# Fitting a nanobody to the helical face of a DUF222 protein

The surface this nanobody covers is made of helices and the loops beside them, on a DUF222 domain-containing protein from Micrococcales. It mixes small and bulky hydrophobic side chains with polar and charged ones.

The target sequence: MAQDVAACAAVSDVQSIVENADIALAEGRMAVQEQQGWYEVATHVLHRIPSSGDSAVGQAVADLQEAVPAVELWTRTEPAVIRSDAWSVALDALAGPCLAVDSELTTSMFTGG

The starting nanobody: EVQLQASGGGLVQPGGSLRLSCAASGITLSNYVLSWYRQAPGKQREVVATIFFLGSTTYQDSVEGRFTISRDMAKNTVYLQMNSLKPEDTAVYFCNALALGPGAKNYWGQGTQVTVSS

Backbone model:
């Protein structure tokens, strides 16, 4: 279904945010607090993806959203649950459903902003 | 300062169409996740449509196929084309931009009223 394809693409955007921040940190182009700020943004992007459908993709997105709550941006009151075991399990569970609708999860390099 | 100004709401009959516009100033939209939300009386604000920053779009199930979100970078404007409107689409509609980058923030426009009734 077209919405499932788009949801998987949006999850790929979330993965890309996380990967780009990790790479920038590892290469010394980004401070730890800035990298954590990107993780916080990623939780907000994730929670904009629709998850109300009856499909395998919709259910897997809902599970990921439950595992990774949206946290307040740049207040440092609550850490983002990115790269945790819960994140990894929920994200791995999306791979099959997304592949089944021909929207395999990917990452892309961003120019940043 | 970033500002989002939503416009284009109004009264329309069922089956009609409206196009909402959200003009942005103080930013360029290229590094933002852009959304339209709506809030009906007594309900919580809910996301209706989103353009993710690499261009994919998603919609609430109840509006998919009827609504289209788009952006025009030259005009620094986000649009929501609403077709086949139903009374249940009646709400105040808000645009939102989520900045991607250091100091990320949610920016909200003021609402524009859409009323669908015979």
């Amino acid at each position: 279904m077209a919405q499932d394809v788009a949801a998987c693409a949006a999850v790929s955007d979330v993965q890309s945010i996380v990967e780009n921040a990790d790479i920038a940190l590892a290469e010394g182009r980004m401070a730890v607090q800035e990298q954590q700020g990107w993780y916080e943004v990623a939780t907000h992007v994730l929670h904009r993806i629709p998850s109300s459908g009856d499909s395998a993709v919709g259910q897997a997105v809902a599970d990921l959203q439950e595992a990774v709550p949206a946290v307040e941006l740049w207040t440092r009151t609550e850490p983002a649950v990115i790269r945790s075991d819960a994140w990894s399990v929920a994200l791995d569970a999306l791979a099959g459903p997304c592949l089944a609708v021909d929207s395999e999860l990917t990452t892309s390099m961003f120019t940043g902003g | 300062e970033v500002q989002l100004q939503a416009s284009g709401g109004g009264l329309v009959q069922p089956g009609g169409s409206l196009r909402l516009s959200c003009a942005a100033s103080g930013i360029t939209l290229s590094n933002y996740v852009l959304s339209w939300y709506r809030q009906a009386p007594g309900k919580q604000r809910e996301v209706v449509a989103t353009i993710f920053f690499l261009g994919s779009t998603t919609y609430q199930d109840s509006v998919e196929g009827r609504f289209t979100i788009s952006r025009d970078m030259a005009k620094n404007t986000v649009y929501l084309q609403m077709n086949s409107l139903k009374p249940e689409d009646t709400a105040v509609y808000f645009c939102n931009a989520l900045a991607l980058g250091p100091g990320a923030k949610n920016y909200w426009g003021q609402g524009t009223q859409v009323t669908v009734s015979s």

Residues are numbered sequentially along each chain, without an antibody numbering scheme. All structures and outcomes here are computed, not measured. Each design mutates the parent sequence, meaning the best one so far. Mutations are always in the binder.

## L98N/P102E

In the binder's CDR3, L98 rests against target H44 and R48, and P102 against target E34. Predicted binding after L98N/P102E is worse than that of the parent sequence.

The complex has no reliable pose. Asparagine gives up hydrophobic surface, and glutamate may bring a negative charge close to E34, so either could be responsible.

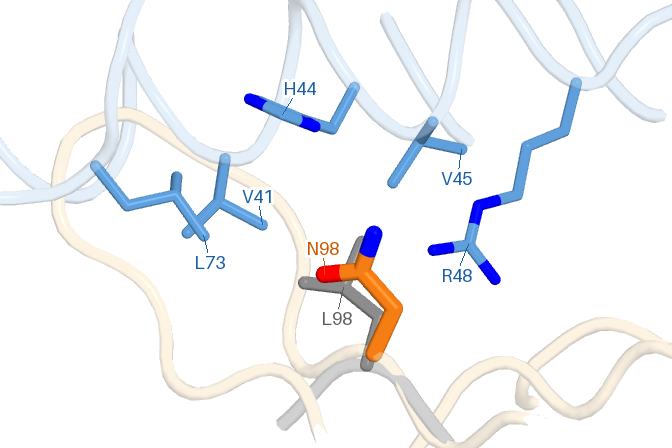
L98N overlaid on the parent's pose near target H44, V45 and R48, with the old side chain gray, the new one orange and target residues blue, as in all close-ups. The close-ups each come from a single predicted structure, whose polar contacts are dashed; the text counts only contacts that most of the models share.

## T58Q/Y59W

In CDR2, T58 lies against target A6 and P50, while the backbone of Y59 hydrogen-bonds to target Q3. T58Q/Y59W greatly weakens predicted affinity.

No dependable binding geometry emerges. Both replacements are larger and may crowd this edge of the site.

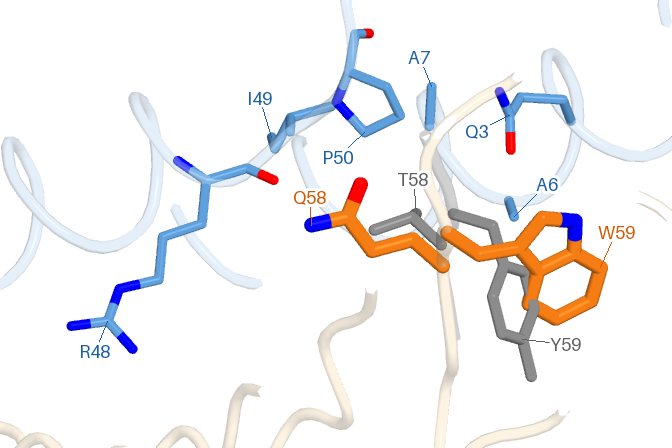
T58Q/Y59W overlaid on the parent's pose near target Q3, A6 and P50.

## S35T/T58V/L100W/A104G

S35 in CDR1 hydrogen-bonds to target R48, and T58 meets target A6 and P50. In CDR3, L100 contacts target W38, while A104 grazes target V41, L73 and W74. For these four mutations together, predicted binding is higher, and this becomes the parent sequence.

W100 keeps W38 and also reaches target I17 and F110. V58 retains threonine's partners, T35 trades the hydrogen bond for packing against R48, and G104 stays in light contact. Binder V33 and V47 gain contact with R48, and V47 with P50, while the binder's L54 loses its packing on D13 and its D61 the hydrogen bond to S52. Tryptophan spanning a hydrophobic patch is an appealing explanation, but no mutation is tested alone.

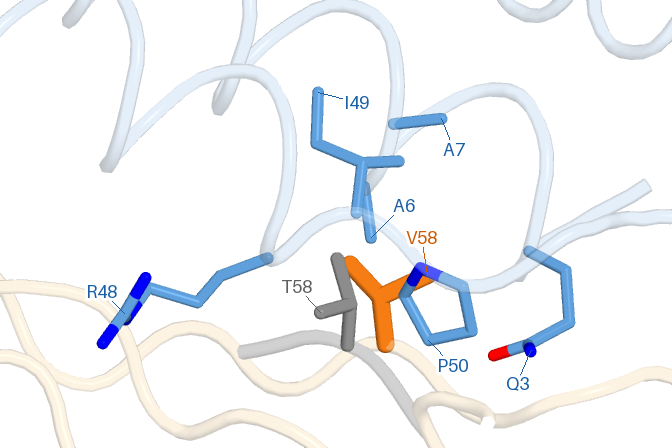
T58V beside target A6, A7 and P50.

## L98M

Binder L98 now nestles against target H44, V45 and R48. Modelled binding after L98M is far worse than that of the parent sequence.

The nanobody cannot be placed with confidence. Methionine is also hydrophobic, but unbranched and more flexible, which suggests that this spot needs leucine's shape.

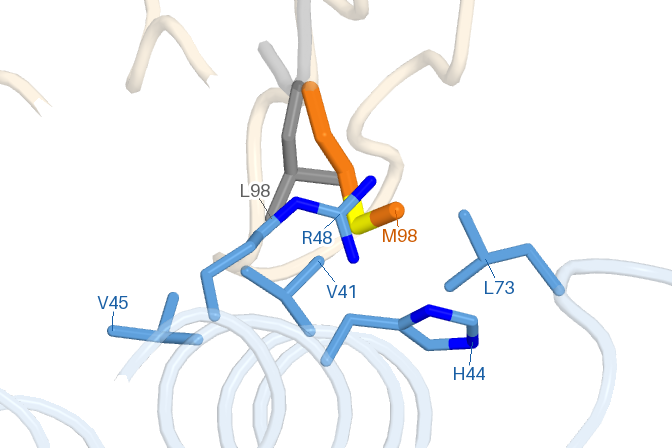
L98M overlaid on the parent's pose near target H44, V45 and R48.

## F52L/F53L

F52 in CDR2 sits among target A10, V45, R48 and I49, whereas its neighbor F53 has no consistent target contact in this parent. F52L/F53L sharply reduces expected affinity.

The binding mode becomes uncertain. Losing the well-surrounded ring at 52 is the likelier cause, though F53 could help shape the loop.

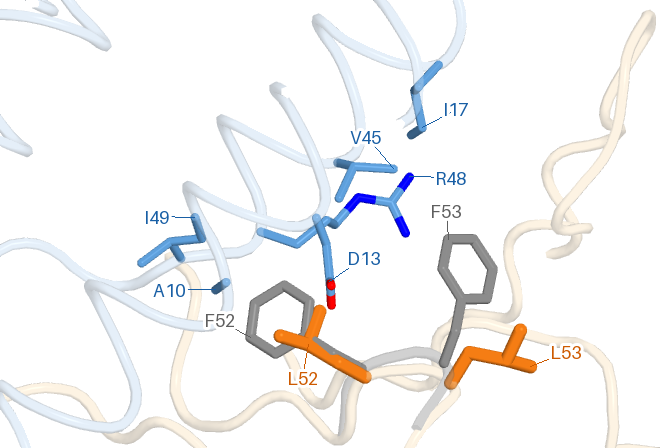
F52L/F53L near target A10, I17, V45, R48 and I49.

## T50G/F52A/Y59Q/G104A

Binder T50 leans on target R48 and hydrogen-bonds to its backbone, beside the patch F52 fills. Y59 both touches and hydrogen-bonds to target Q3, and G104 skims target V41, L73 and W74. For this set, predicted binding is much lower.

There is no trustworthy pose. Glycine and alanine at 50 and 52 probably hollow out the interface around R48, but the other two mutations may contribute.

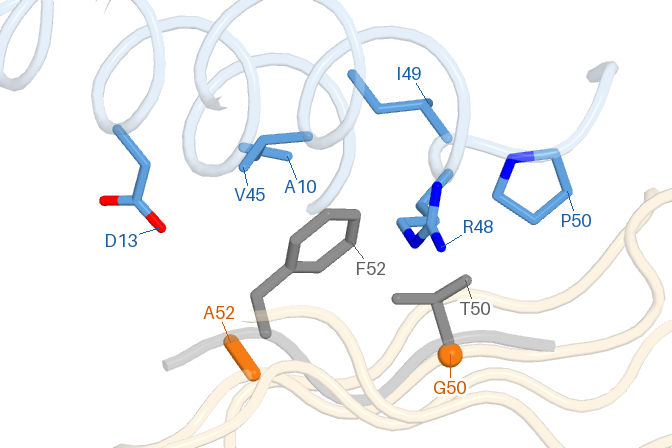
T50G and F52A overlaid on the parent's pose near target A10, V45, R48 and I49.

## L98F/W100P

L98 contacts target H44, V45 and R48, and W100 covers target I17, W38 and F110. Computed binding after L98F/W100P falls far below that of the parent sequence.

The complex does not settle into a credible arrangement. Phenylalanine may be too bulky at 98, while proline removes the indole ring at 100 and constrains the CDR3 backbone.

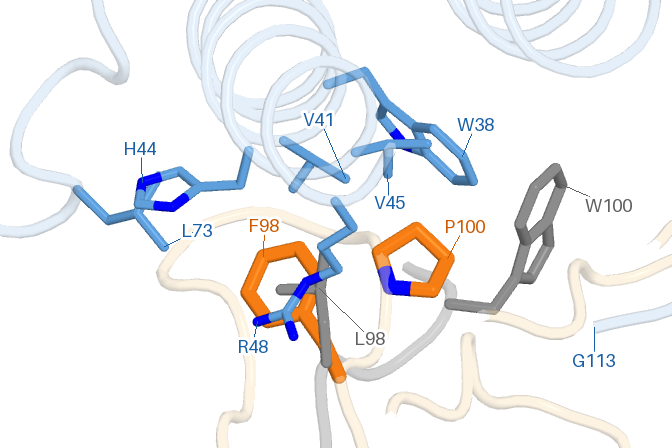
L98F/W100P near target W38, H44, V45 and R48.

## T35S/G103I

Binder T35 lies against target R48. G103, in CDR3, uses its backbone to hydrogen-bond with the backbone of target G37 and with target W74. T35S/G103I improves predicted affinity, and both mutations carry forward.

I103 packs against W74 in place of those hydrogen bonds. The restored S35 only brushes R48, while framework residue Y37 of the binder gains contact with that arginine. A branched hydrocarbon suits a tryptophan's surface and plausibly helps, although the credit could belong to either change.

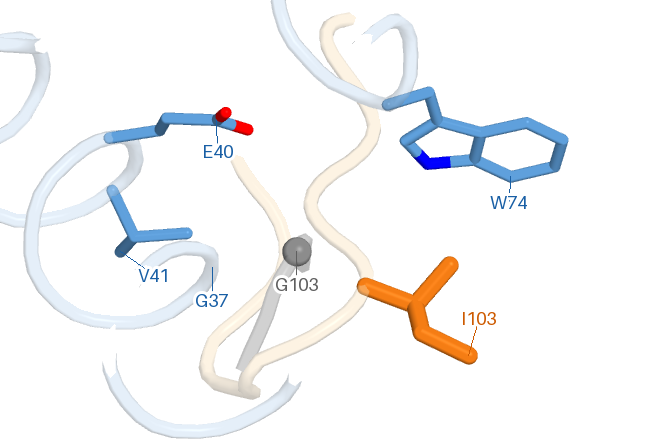
G103I near target G37, V41 and W74.

## L54R/N96K/P102A/G104D

L54 in CDR2 is only just in contact with target D13. In CDR3, N96 hydrogen-bonds to target R48, P102 rests on target E34 and W38, and G104 grazes target V41 and L73. For this combination, expected binding is far lower.

No clear pose is found. Lysine at 96 would put a positive charge beside R48, and aspartate at 104 a negative one near hydrophobic residues, but the four effects cannot be separated.

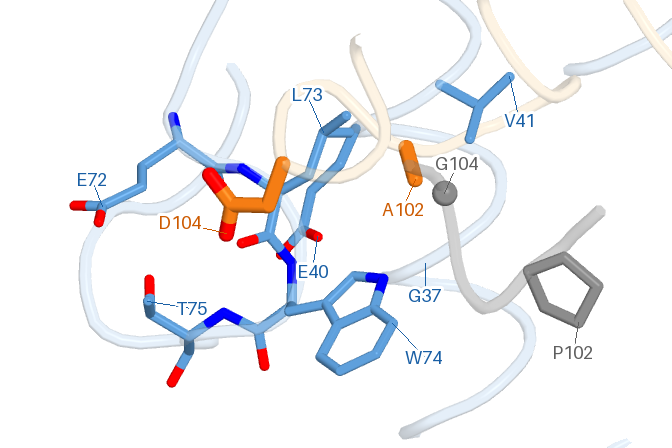
P102A and G104D overlaid on the parent's pose near target G37, V41, L73 and W74.

## P102V

Here the binder's P102, against target E34 and W38, changes alone. Predicted binding after P102V is much worse than that of the parent sequence.

The placement is again unreliable. Valine is similar in size, so what matters is probably proline's ring, which restricts the loop's backbone and can lie against an aromatic side chain.

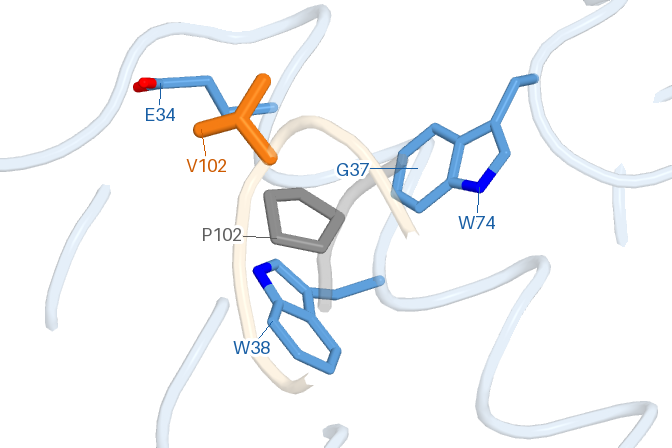
P102V near target E34, G37 and W38.

## V58I/A99E

Binder V58 contacts target A6, A7 and P50, while A99 in CDR3 hardly reaches target V41. V58I/A99E leaves predicted affinity about as it is, so the parent sequence stays.

I58 keeps the same partners, E99 remains marginal, and binder W100 picks up target V45. Position 58 seems to accept an extra carbon and 99 a charge, unless opposing effects cancel.

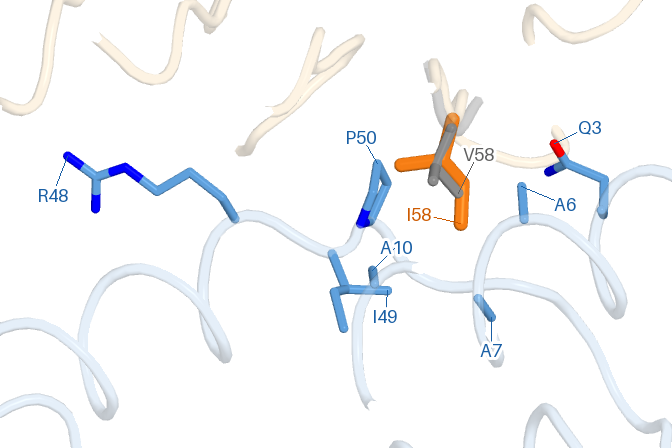
V58I beside target A6, A7 and P50.

## L98M with S35 and I103

L98M returns in the current parent, where the leucine still meets target H44, V45 and R48. For L98M, modelled binding is once more far lower.

Again no convincing pose results. The same outcome in two backgrounds strengthens the inference that hydrophobicity alone is not enough here.

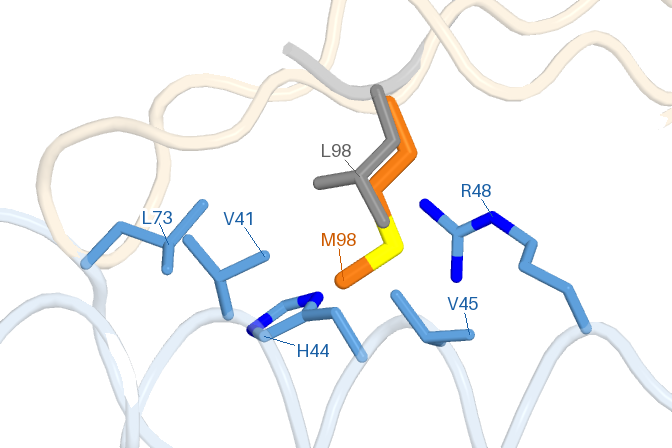
L98M overlaid on the current parent's pose near target H44, V45 and R48.

## G104S

Binder G104 makes only glancing contact with target V41 and L73. Computed binding after G104S is far worse than that of the parent sequence.

S104 lightly touches target V41, H44 and W74, which does little to explain the loss. The starting design accommodates alanine here, but with glycine next door at 103. Now that I103 is present, the loop may depend on glycine's backbone freedom at 104.

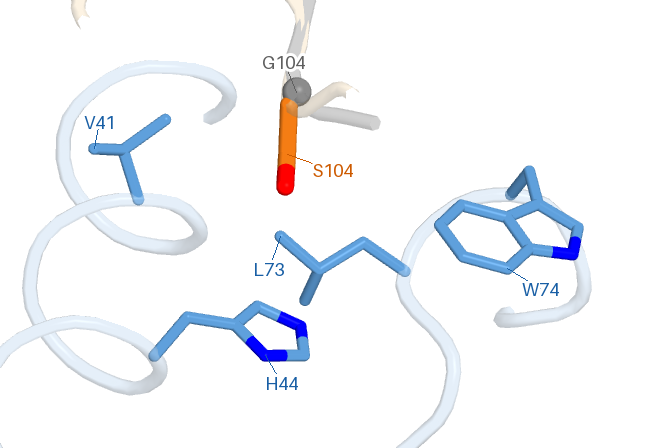
G104S near target V41, H44, L73 and W74.

## T57I

T57 in CDR2 sits at the fringe of the interface, scarcely touching target A6. T57I greatly improves predicted affinity and becomes the parent sequence.

I57 is just as peripheral, so its own contacts do not account for the gain. Elsewhere, binder L54 packs against target D13 again, D61 meets target G53, and W100 reaches target V45. Isoleucine may act indirectly by adjusting how CDR2 sits.

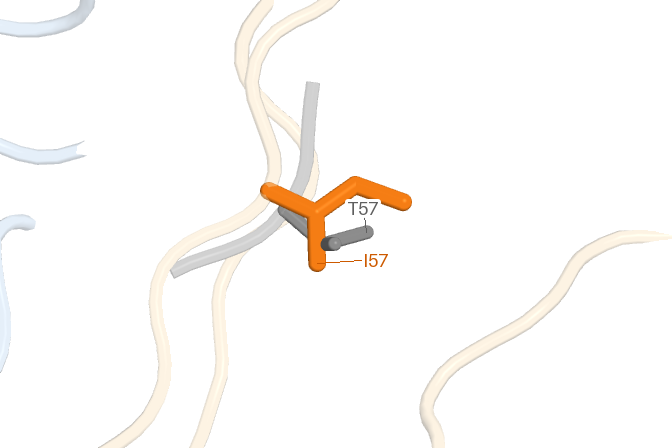
T57I, with no target residue close enough to be drawn.

## F52Y/I57F

Binder F52 is surrounded by target A10, V45, R48 and I49, and I57 just skims target A6. For F52Y/I57F, predicted binding is much lower.

The pose is no longer well defined. Tyrosine's hydroxyl may fit poorly in the largely hydrophobic spot at 52, or a ring at 57 may disturb the loop.

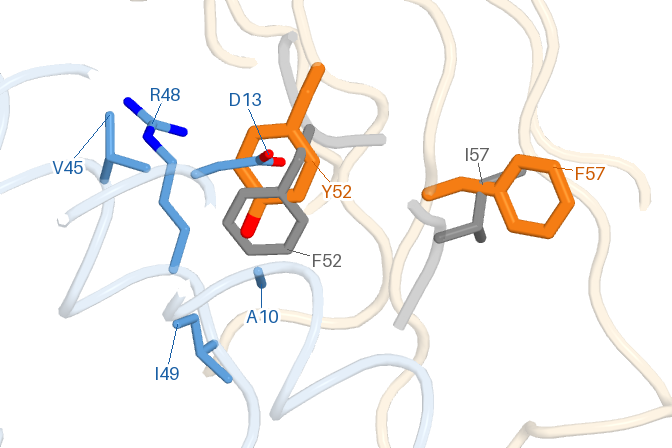
F52Y/I57F near target A10, V45, R48 and I49.

## Y59M/L98T

Binder Y59 lies against target Q3 and hydrogen-bonds to it through the backbone, while L98 sits on target H44, V45 and R48. Expected binding after Y59M/L98T is far worse than that of the parent sequence.

No reliable complex emerges. Threonine is shorter and more polar than leucine, consistent with a need for a close fit at 98, though losing the ring at 59 may also matter.

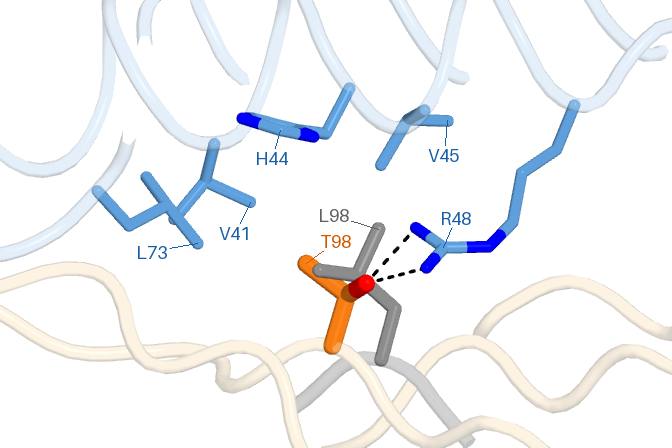
L98T near target H44, V45 and R48.

## The resulting nanobody

The best design overall is the one that adds T57I. It differs from the start by T57I/T58V/L100W/G103I/A104G, has a confidently modelled interface, and is predicted to bind far better.

Its sequence: EVQLQASGGGLVQPGGSLRLSCAASGITLSNYVLSWYRQAPGKQREVVATIFFLGSIVYQDSVEGRFTISRDMAKNTVYLQMNSLKPEDTAVYFCNALAWGPIGKNYWGQGTQVTVSS

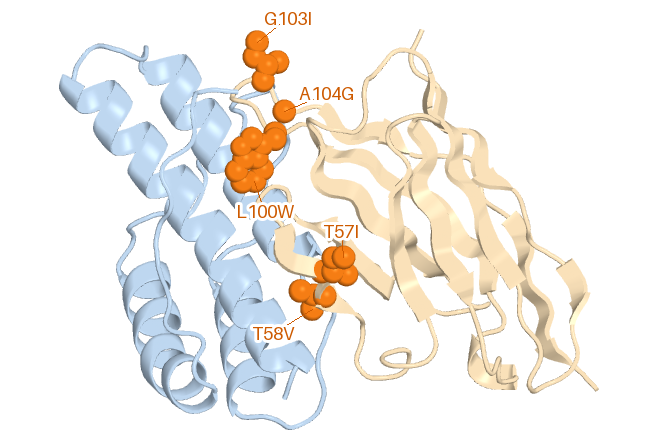
The whole final complex, with the target pale blue, the binder pale orange and side chains that differ from the start as orange spheres.

## What this target wants

The predictions favor a binder that surrounds target R48. Binder Y37, N96 and N106 hydrogen-bond to it and T50 to its backbone, while V33, V47, F52 and L98 pack around it. Leucine at 98 is preferred even to methionine. Phenylalanine looks like the choice at 52, though its replacements were only tried alongside other mutations.

In CDR3, the favored arrangement has a large aromatic at 100 across target I17, W38, V45 and F110, proline at 102 against W38, isoleucine at 103 against W74, and glycine at 104. In CDR2, it has isoleucine at 57, valine or isoleucine at 58 against target A6, A7 and P50, and Y59 kept beside target Q3.

The clearest things to avoid, according to the predictions, are methionine at 98, valine at 102 and serine at 104, each very costly on its own. Mutation sets that replace F52 or Y59, or put a positive charge near R48, also fare badly.